Reshaping an antibody interface on a glutaredoxin family protein

The surface this antibody covers is mostly loop, with a little helix, and it places a tryptophan and a proline among threonines and acidic side chains. It belongs to a glutaredoxin family protein from a Lentisphaerota bacterium. Computation, rather than experiment, supplies every structure and every binding outcome described here.

Target sequence: MTWQDLSRHRLVVYSTTWCPDCHRLKRVFQGRGVAFTEIDIDADAAAAERLQKATGRTAIPFVQIDDAGMIRGWHEGEPGRFSETRFLEEAEALLKGVGKA

Starting antibody Fv: VH: DVQLQESGPSLVKPSQTLSLTCSVTGDIKGGLLWSWIRKFPGNRLEYMGYVSISGSTVYNPSLKSRISITRDTSKNQYYLDLNSVTTEDTATYYCANGPYGYWGQGTLVTVSA VL: DIVLTQSPATLSVTPGNSVSLSCRASQSIGNHLHWYQQKSHESPRLLIKYASERVSGIPSRFSGSGSGTDFTLSINSVETEDFGMYFCQQDYGLLLTFGGGTKLEIK

Structure prediction before any mutation:
Amino acid sequence: MTWQDLSRHRLVVYSTTWCPDCHRLKRVFQGRGVAFTEIDIDADAAAAERLQKATGRTAIPFVQIDDAGMIRGWHEGEPGRFSETRFLEEAEALLKGVGKA
Amino acid sequence: DVQLQESGPSLVKPSQTLSLTCSVTGDIKGGLLWSWIRKFPGNRLEYMGYVSISGSTVYNPSLKSRISITRDTSKNQYYLDLNSVTTEDTATYYCANGPYGYWGQGTLVTVSA
Amino acid sequence: DIVLTQSPATLSVTPGNSVSLSCRASQSIGNHLHWYQQKSHESPRLLIKYASERVSGIPSRFSGSGSGTDFTLSINSVETEDFGMYFCQQDYGLLLTFGGGTKLEIK
């Protein structure tokens, strides 16, 4: 899956203003020309509840792709670097799961 | 049910590196910011910086060339290193988990010859 | 950096009277403003989160208000245990910052 492939999907980033990993993800999307909308979970309690229910996690950011579900926008052990390869692999796996259902 | 406790030296000589450890008990998984904050003798608080779950760091620009915050998830610990200290670095140092709410007890560090 | 300016620096009050403490942000921060109390020899204690949400266990005489750039902590009928330092703190920006503090002391 390429960034161009991903950009054809509807992307929603669940984030907060203070989150450095959220800022990093958004910089990657902007640098790759990938459009997205953003939900600030500090400002939207219903969205925060949806995130918790969907992921079982408190860490952010998460990226919703269409109606297929969410993938995380961070990985442990990546200080200062975002792994585009891991992100795109996880996005592809999510979309393939929906396609098989 | 998160608890934090600072440990390290109470006296450091000028030009040395101040090294502190924060030990954390309770569930720290998720989006917490592992932070260091200090209080100067005049009751002024300074947010020194933090390390995130991914290992991303944010440092106060006034400290950027001297500060390092690191984390060892296997030990539930994170660390402060502050290089080239002067007497102006004398303060009570707190570890905290952010973006708000949880604080350690604090440890006084005096920088003196 | 987002600068928080607290005023007054010192507030002298007789127990039983009510007071208001001000925190002003250098830019809009929405409701991303928290209030702490710090008594001598203690760690800061969170009183109010998100401008107006009182933390469980905090007496109802404490209340917070404001949004954007201007925030207020109110203490209705100050009690002797309320004397100490009060700090505001923001978490809108990547770099978290504190105000300079207000010392609440007995008149």
């Amino acid at each position: 899956m390429t960034w161009q492939d991903l950009s054809r999907h509807r992307l929603v980033v669940y984030s907060t203003t203070w989150c450095p990993d959220c800022h990093r993800l958004k910089r990657v999307f902007q640098g790759r020309g990938v459009a997205f909308t953003e939900i600030d979970i500090d400002a939207d309690a219903a969205a925060a509840e949806r995130l918790q229910k969907a992921t079982g996690r408190t860490a952010i950011p998460f990226v919703q792709i269409d109606d297929a579900g969410m993938i995380r926008g961070w990985h442990e052990g990546e200080p200062g670097r975002f792994s585009e390869t891991r992100f795109l692999e996880e996005a592809e796996a999510l979309l393939k799961g929906v396609g098989k259902a | 049910d998160v608890q934090l406790q600072e440990s390290g030296p109470s006296l450091v000589k000028p030009s040395q590196t101040l090294s502190l450890t924060c030990s954390v008990t309770g569930d720290i998984k998720g989006g917490l910011l592992w932070s260091w904050i200090r209080k100067f003798p005049g009751n002024r608080l300074e947010y020194m910086g933090y390390v995130s779950i991914s290992g991303s760091t944010v440092y106060n620009p006034s400290l950027k060339s001297r500060i390092s915050i690191t984390r060892d998830t296997s030990k539930n610990q994170y660390y402060l290193d502050l290089n080239s200290v002067t007497t102006e670095d004398t303060a009570t140092y707190y570890c905290a988990n952010g973006p708000y709410g949880y604080w350690g007890q604090g440890t006084l560090v005096t920088v003196s010859a | 950096d987002i600068v928080l300016t607290q005023s007054p620096a010192t507030l002298s009050v007789t127990p039983g009277n009510s007071v208001s403490l001000s925190c002003r942000a250098s830019q809009s921060i929405g409701n991303h403003l928290h209030w702490y109390q710090q008594k001598s020899h203690e760690s800061p204690r969170l009183l109010i989160k998100y401008a107006s949400e009182r933390v469980s266990g905090i007496p109802s005489r404490f209340s917070g208000s404001g949004s954007g750039t201007d925030f207020t902590l109110s203490i209705n009928s100050v009690e002797t245990e309320d004397f100490g330092m009060y700090f505001c703190q923001q978490d809108y920006g990547l770099l978290l910052t504190f105000g300079g503090g207000t010392k609440l002391e007995i008149k």

Numbering runs sequentially along each chain. Antibody residues are labelled heavy or light, and all others belong to the target.

In the starting model, which is the first lead, heavy Leu33, heavy Pro99 and light Asp91 surround the target's Trp18. Heavy CDR-H2 covers Pro20 and offers serine hydrogen bonds to Asp21, while the light chain reaches Thr17, His23 and Asp42.

The first variant combines heavy K29P, heavy S56P and light L96Y, and its predicted affinity is severely compromised. In the lead, heavy Ser56 rests on Pro20 and hydrogen bonds to Asp21 and Arg24, while the other two positions only graze the target. Proline removes that hydroxyl and restricts the backbone, a plausible cost, but the variant has no reliable pose and no single swap can be blamed.

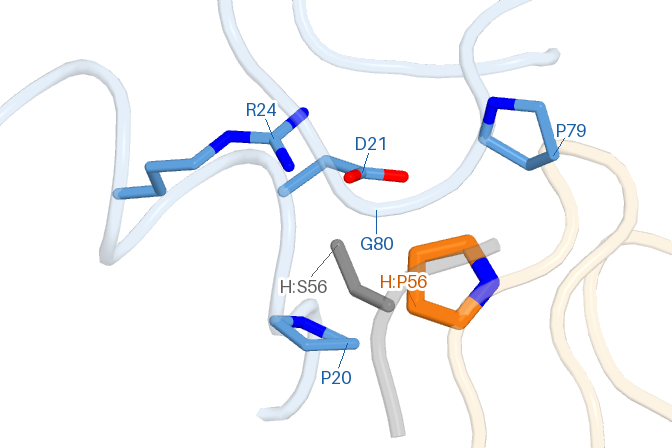
Heavy S56P is shown near Pro20, Asp21 and Arg24, with the old side chain gray, the new one orange and target residues blue. Dashes in these pictures mark polar contacts in a single prediction; a bond that most other predictions lack is treated as absent in the text.

Heavy G30K with heavy S54Q and light Y92L is worth a look, because it greatly impairs predicted binding. Heavy Ser54 originally hydrogen bonds to Asp21, light Tyr92 holds Thr17, and heavy Gly30 brushes Thr58 and Ala59. The longer heavy-chain side chains may not fit, though the modelled complex is too uncertain to say.

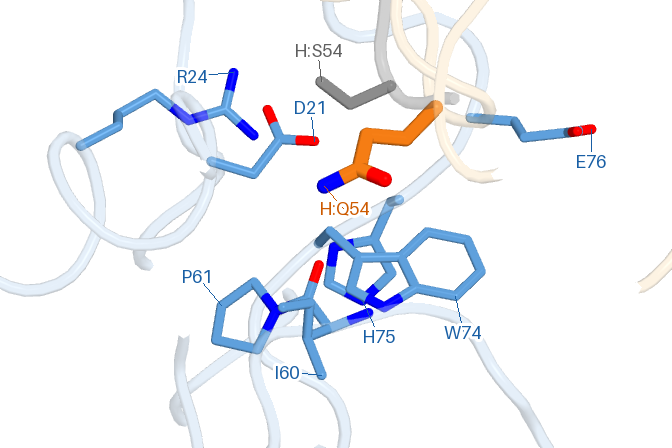
Heavy S54Q is overlaid on the lead's pose near Asp21, Arg24 and Trp74.

Light H32K alone is likely, relative to the current lead, highly detrimental to binding. Light His32 lies against Asp42, so a positive charge looks chemically reasonable. Yet the variant cannot be placed confidently on the target, and the contacts do not explain why.

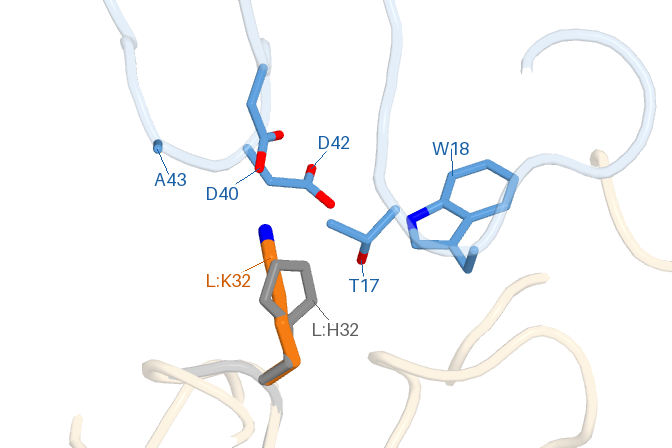
Light H32K is overlaid on the lead's pose near Thr17, Asp40 and Asp42.

With heavy G31S, heavy I53Y and light Y92G, the binder is predicted to perform like the current lead, which stays. Heavy Tyr53 trades contact with Trp74 for contact with Ala59 and a hydrogen bond to the Ile60 backbone, while heavy Ser31 finds no steady partner. Light Gly92 nearly releases Thr17, but light His32 gains hydrogen bonds to Thr17 and Asp40. Heavy Ser52 loses its bond to Asp21 and heavy Ser56 its bond to Arg24, so gains and losses appear to cancel.

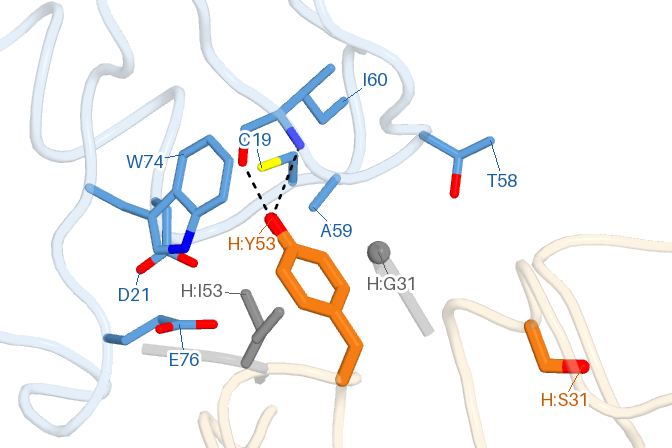
Heavy I53Y and G31S are shown with Ala59, Ile60 and Trp74.

For heavy K29R with light L96V, computed affinity is badly compromised. Both swaps are conservative, and the original residues only skim Thr58 and Trp18, respectively. No dependable pose emerges, and such slight contacts leave the size of the loss unexplained.

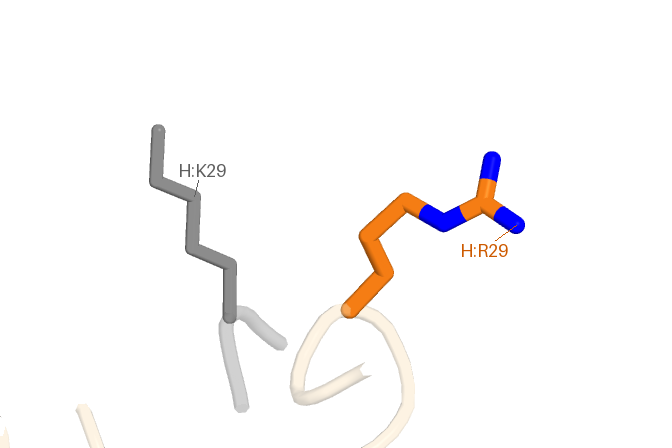
Heavy K29R is overlaid on the lead's pose, with no target residue close enough to draw.

Heavy G30D with heavy G55T and light L94F deserves a look, because it sharply weakens modelled binding. Light Leu94 sits against Pro20 and His23, and both glycines lie at the fringe of the interface. A rigid ring may crowd that patch, or the loops may need glycine's flexibility, but without a trustworthy pose these remain guesses.

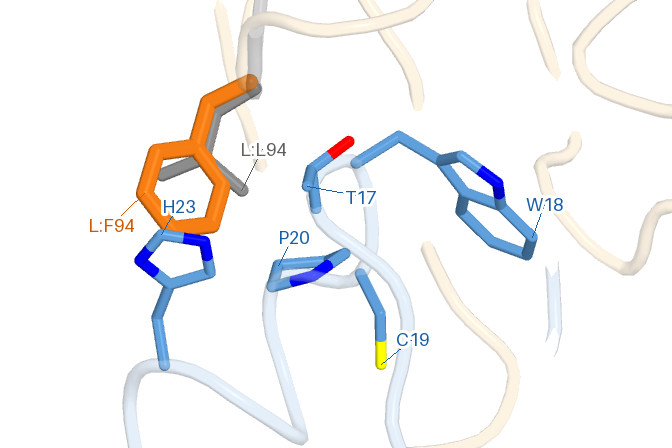
Light L94F is overlaid on the lead's pose near Pro20 and His23.

The combination of heavy S52F, heavy I53F and light H32K is predicted to be highly beneficial for binding, and it becomes the current lead. Heavy Phe52 exchanges serine's hydrogen bond to Asp21 for broad contact across Trp18, Cys19, Pro20 and Asp21. Heavy Phe53 keeps Trp74 and adds Ala59. Light Lys32 lies along Thr17 and forms salt bridges with Asp40 and Asp42. Elsewhere, light Asp91 gains a backbone hydrogen bond with Thr17, and heavy Ser56 lets go of Arg24.

Rings on a largely nonpolar surface and a positive charge beside acids both make chemical sense. However, the same lysine fares badly alone, which suggests that its value depends on the accompanying heavy-chain swaps.

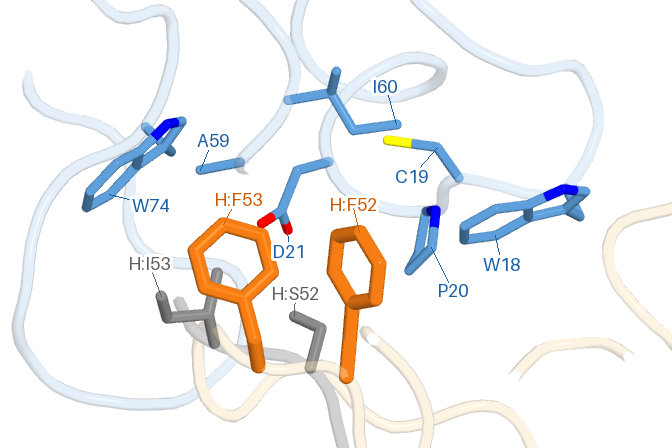
Heavy S52F and I53F are shown with Trp18, Pro20, Asp21, Ala59 and Trp74.

With light L96F, the binder is predicted to underperform the current lead, so leucine stays. The ring turns a glancing contact with Trp18 into real packing, but light Asp91 loses its backbone hydrogen bond with Thr17. The added bulk may shift CDR-L3, so that a local gain costs more nearby.

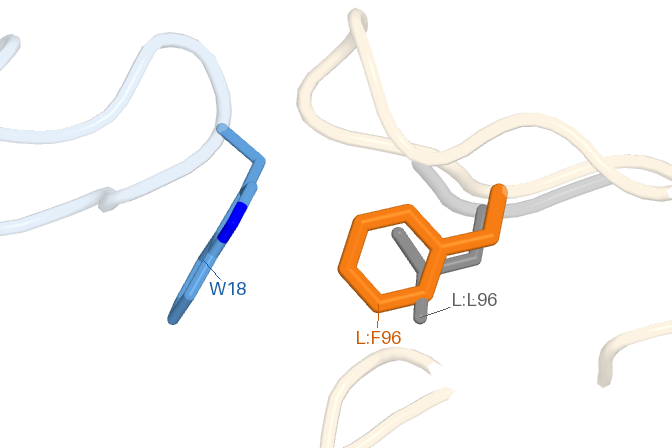
Light L96F is shown beside Trp18.

For heavy S56T, predicted affinity is improved, and the swap joins the lead. Threonine keeps serine's contact with Pro20 and its hydrogen bond to Asp21. Since the partners are unchanged, the benefit may come from the extra methyl group filling space or steadying the hydroxyl.

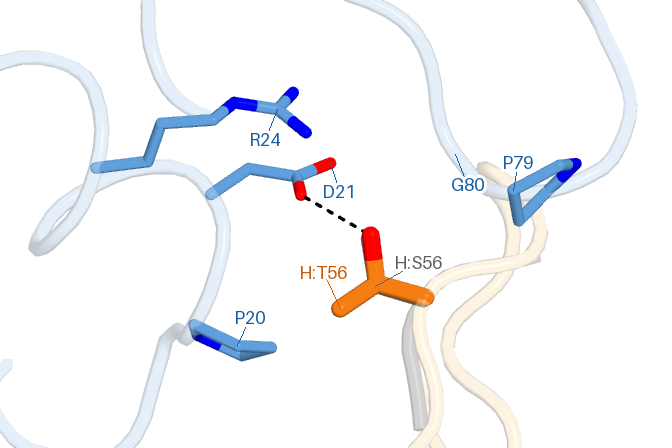
Heavy S56T is shown with Pro20, Asp21 and Arg24.

Heavy G30N with light Y92G is worth a look, because it improves computed binding, and both swaps carry forward. Heavy Asn30 just reaches Trp18, where glycine has no stable contact. Light Gly92 gives up tyrosine's packing and backbone hydrogen bond with Thr17, while light Lys32 gains a hydrogen bond to that residue. Light position 32 gains the same bond in the earlier variant carrying light Y92G, so removing the ring may give it room. Neither swap is tested alone.

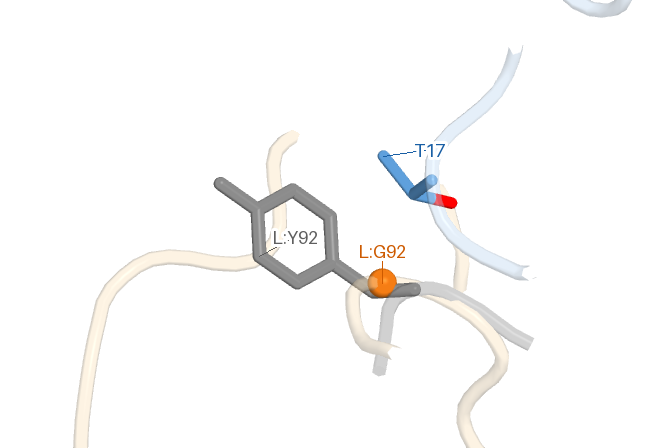
Light Y92G is shown beside Thr17.

Together, heavy L33A, heavy F52M and light L94Q are likely neutral for binding, and the current lead stands. Heavy Ala33 still meets Trp18, and light Gln94 still meets Pro20 and His23. Heavy Met52 covers Trp18 and Pro20 but no longer Cys19 or Asp21, and light Lys32 loses a hydrogen bond to Thr16. New contact between heavy Tyr50 and Trp18, and a backbone hydrogen bond between light Gly92 and Thr17, may compensate.

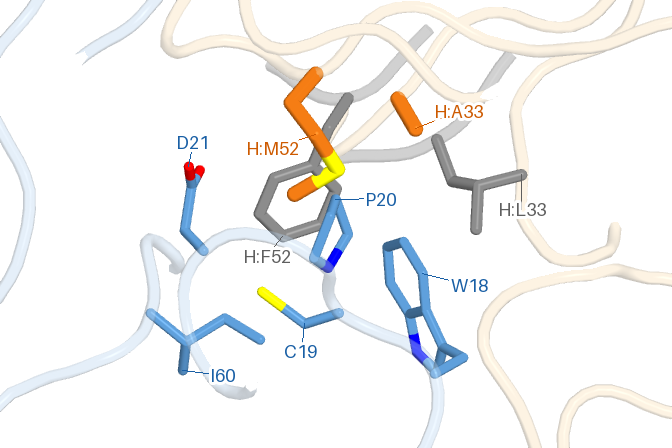
Heavy F52M and L33A are shown with Trp18, Pro20 and Ile60.

With heavy Y50F, the binder is predicted to fall far below the current lead. Heavy Tyr50 leans on Pro20 and hydrogen bonds to the Trp18 backbone. Phenylalanine lacks only the hydroxyl, yet no reliable pose survives, which suggests that this hydrogen bond is an anchor.

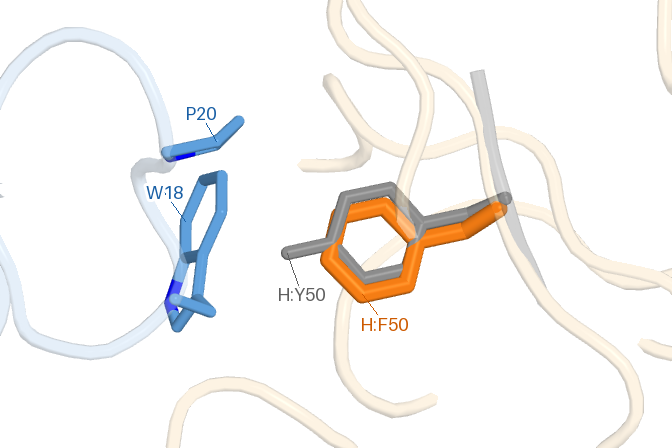
Heavy Y50F is overlaid on the lead's pose near Trp18 and Pro20.

For heavy F52K, heavy F53W and light Y50R, expected affinity is severely compromised. In the lead, the two phenylalanines cover the surface from Trp18 to Trp74, while light Tyr50 only brushes Asp42. Burying a lysine or enlarging a ring could disturb that packing, but the variant's placement is too doubtful to separate the causes.

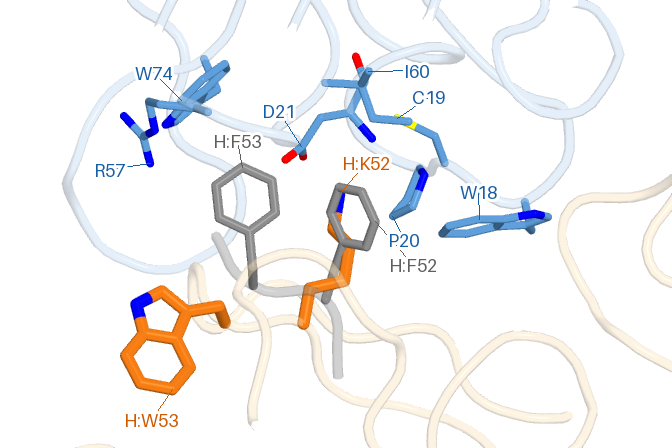
Heavy F52K and F53W are overlaid on the lead's pose near Trp18, Pro20 and Trp74.

The set of heavy L32I, L33I and S54R merits a look, because it greatly impairs predicted binding. Both leucines contact Trp18, heavy Leu32 also meets Ile60, and heavy Ser54 hydrogen bonds to Asp21. Isoleucine branches closer to the backbone and arginine is far longer than serine, so poor fit is plausible, although no firm pose confirms it.

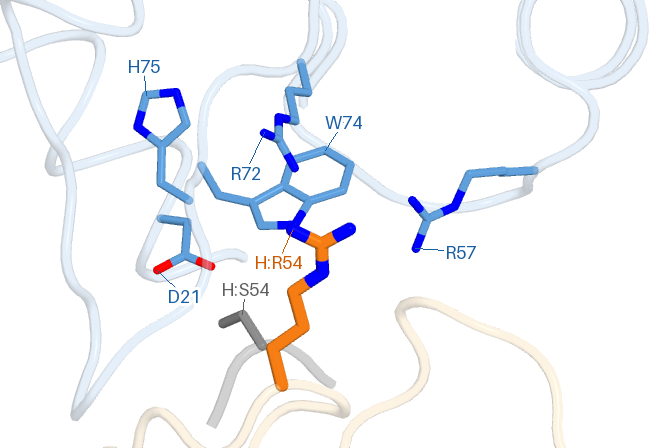
Heavy S54R is overlaid on the lead's pose near Asp21, Arg57 and Trp74.

Heavy P99D with light K32A is likely, relative to the current lead, highly detrimental to binding. The first swap puts a charge where proline touches Trp18. The second removes the side chain that bonds to Thr16 and Thr17 and pairs with Asp40 and Asp42. Either could explain why the model no longer settles on a complex.

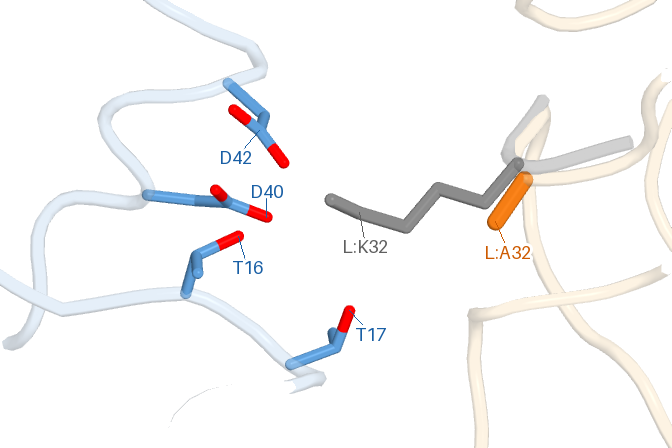
Light K32A is overlaid on the lead's pose near Thr16, Thr17, Asp40 and Asp42.

With light Y50H, the binder is predicted to perform like the current lead, and the swap is not kept. Histidine turns a marginal contact with Asp42 into a hydrogen bond, heavy Phe52 reaches Ile60, and light Asp91 bonds to Trp18. Light Lys32, however, loses its hydrogen bond to Thr17, which may offset those gains.

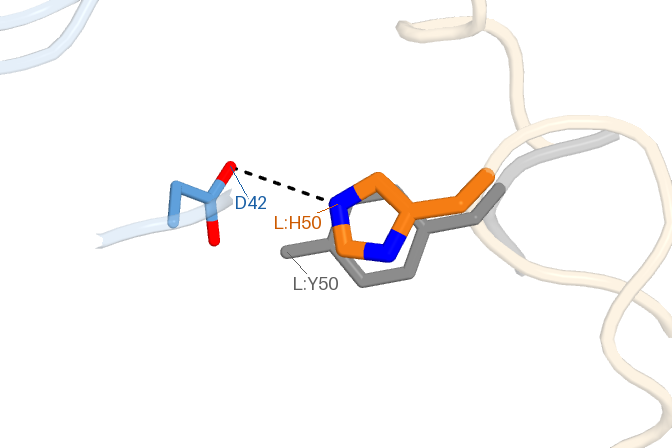
Light Y50H is shown beside Asp42.

The best design overall carries heavy G30N, S52F, I53F and S56T with light H32K and Y92G. Its predicted binding is far better than that of the start, and its interface is modelled with confidence.

Final antibody Fv: VH: DVQLQESGPSLVKPSQTLSLTCSVTGDIKNGLLWSWIRKFPGNRLEYMGYVFFSGTTVYNPSLKSRISITRDTSKNQYYLDLNSVTTEDTATYYCANGPYGYWGQGTLVTVSA VL: DIVLTQSPATLSVTPGNSVSLSCRASQSIGNKLHWYQQKSHESPRLLIKYASERVSGIPSRFSGSGSGTDFTLSINSVETEDFGMYFCQQDGGLLLTFGGGTKLEIK

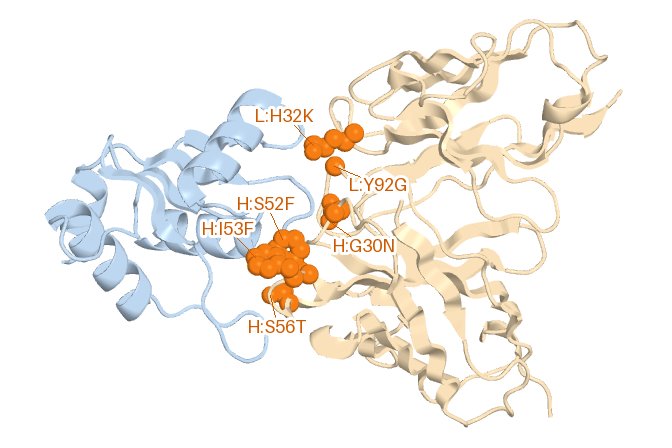
The whole final complex is shown with the target pale blue, the antibody pale orange and the side chains that differ from the start as orange spheres.

The predictions favor a nonpolar enclosure around the target's Trp18 and Pro20. Heavy Leu32, Leu33 and Pro99 meet the tryptophan, heavy Val58 and light Leu94 meet the proline, and heavy Tyr50 links both, with its hydroxyl apparently required. Heavy position 52 suits a large nonpolar side chain, phenylalanine or, in one combination, methionine, and heavy Phe53 extends the cover to Ala59 and Trp74.

Around that core, the predictions favor small hydroxyl side chains at heavy positions 54 and 56 for Asp21. Lysine at light position 32 suits Asp40 and Asp42, but only appears helpful alongside the reshaped CDR-H2, and light position 92 needs no large side chain. The clearest things to avoid are removing the heavy Tyr50 hydroxyl and placing phenylalanine at light position 96. Combined swaps also argue, less directly, against new charges beside Trp18 and long side chains at heavy position 54.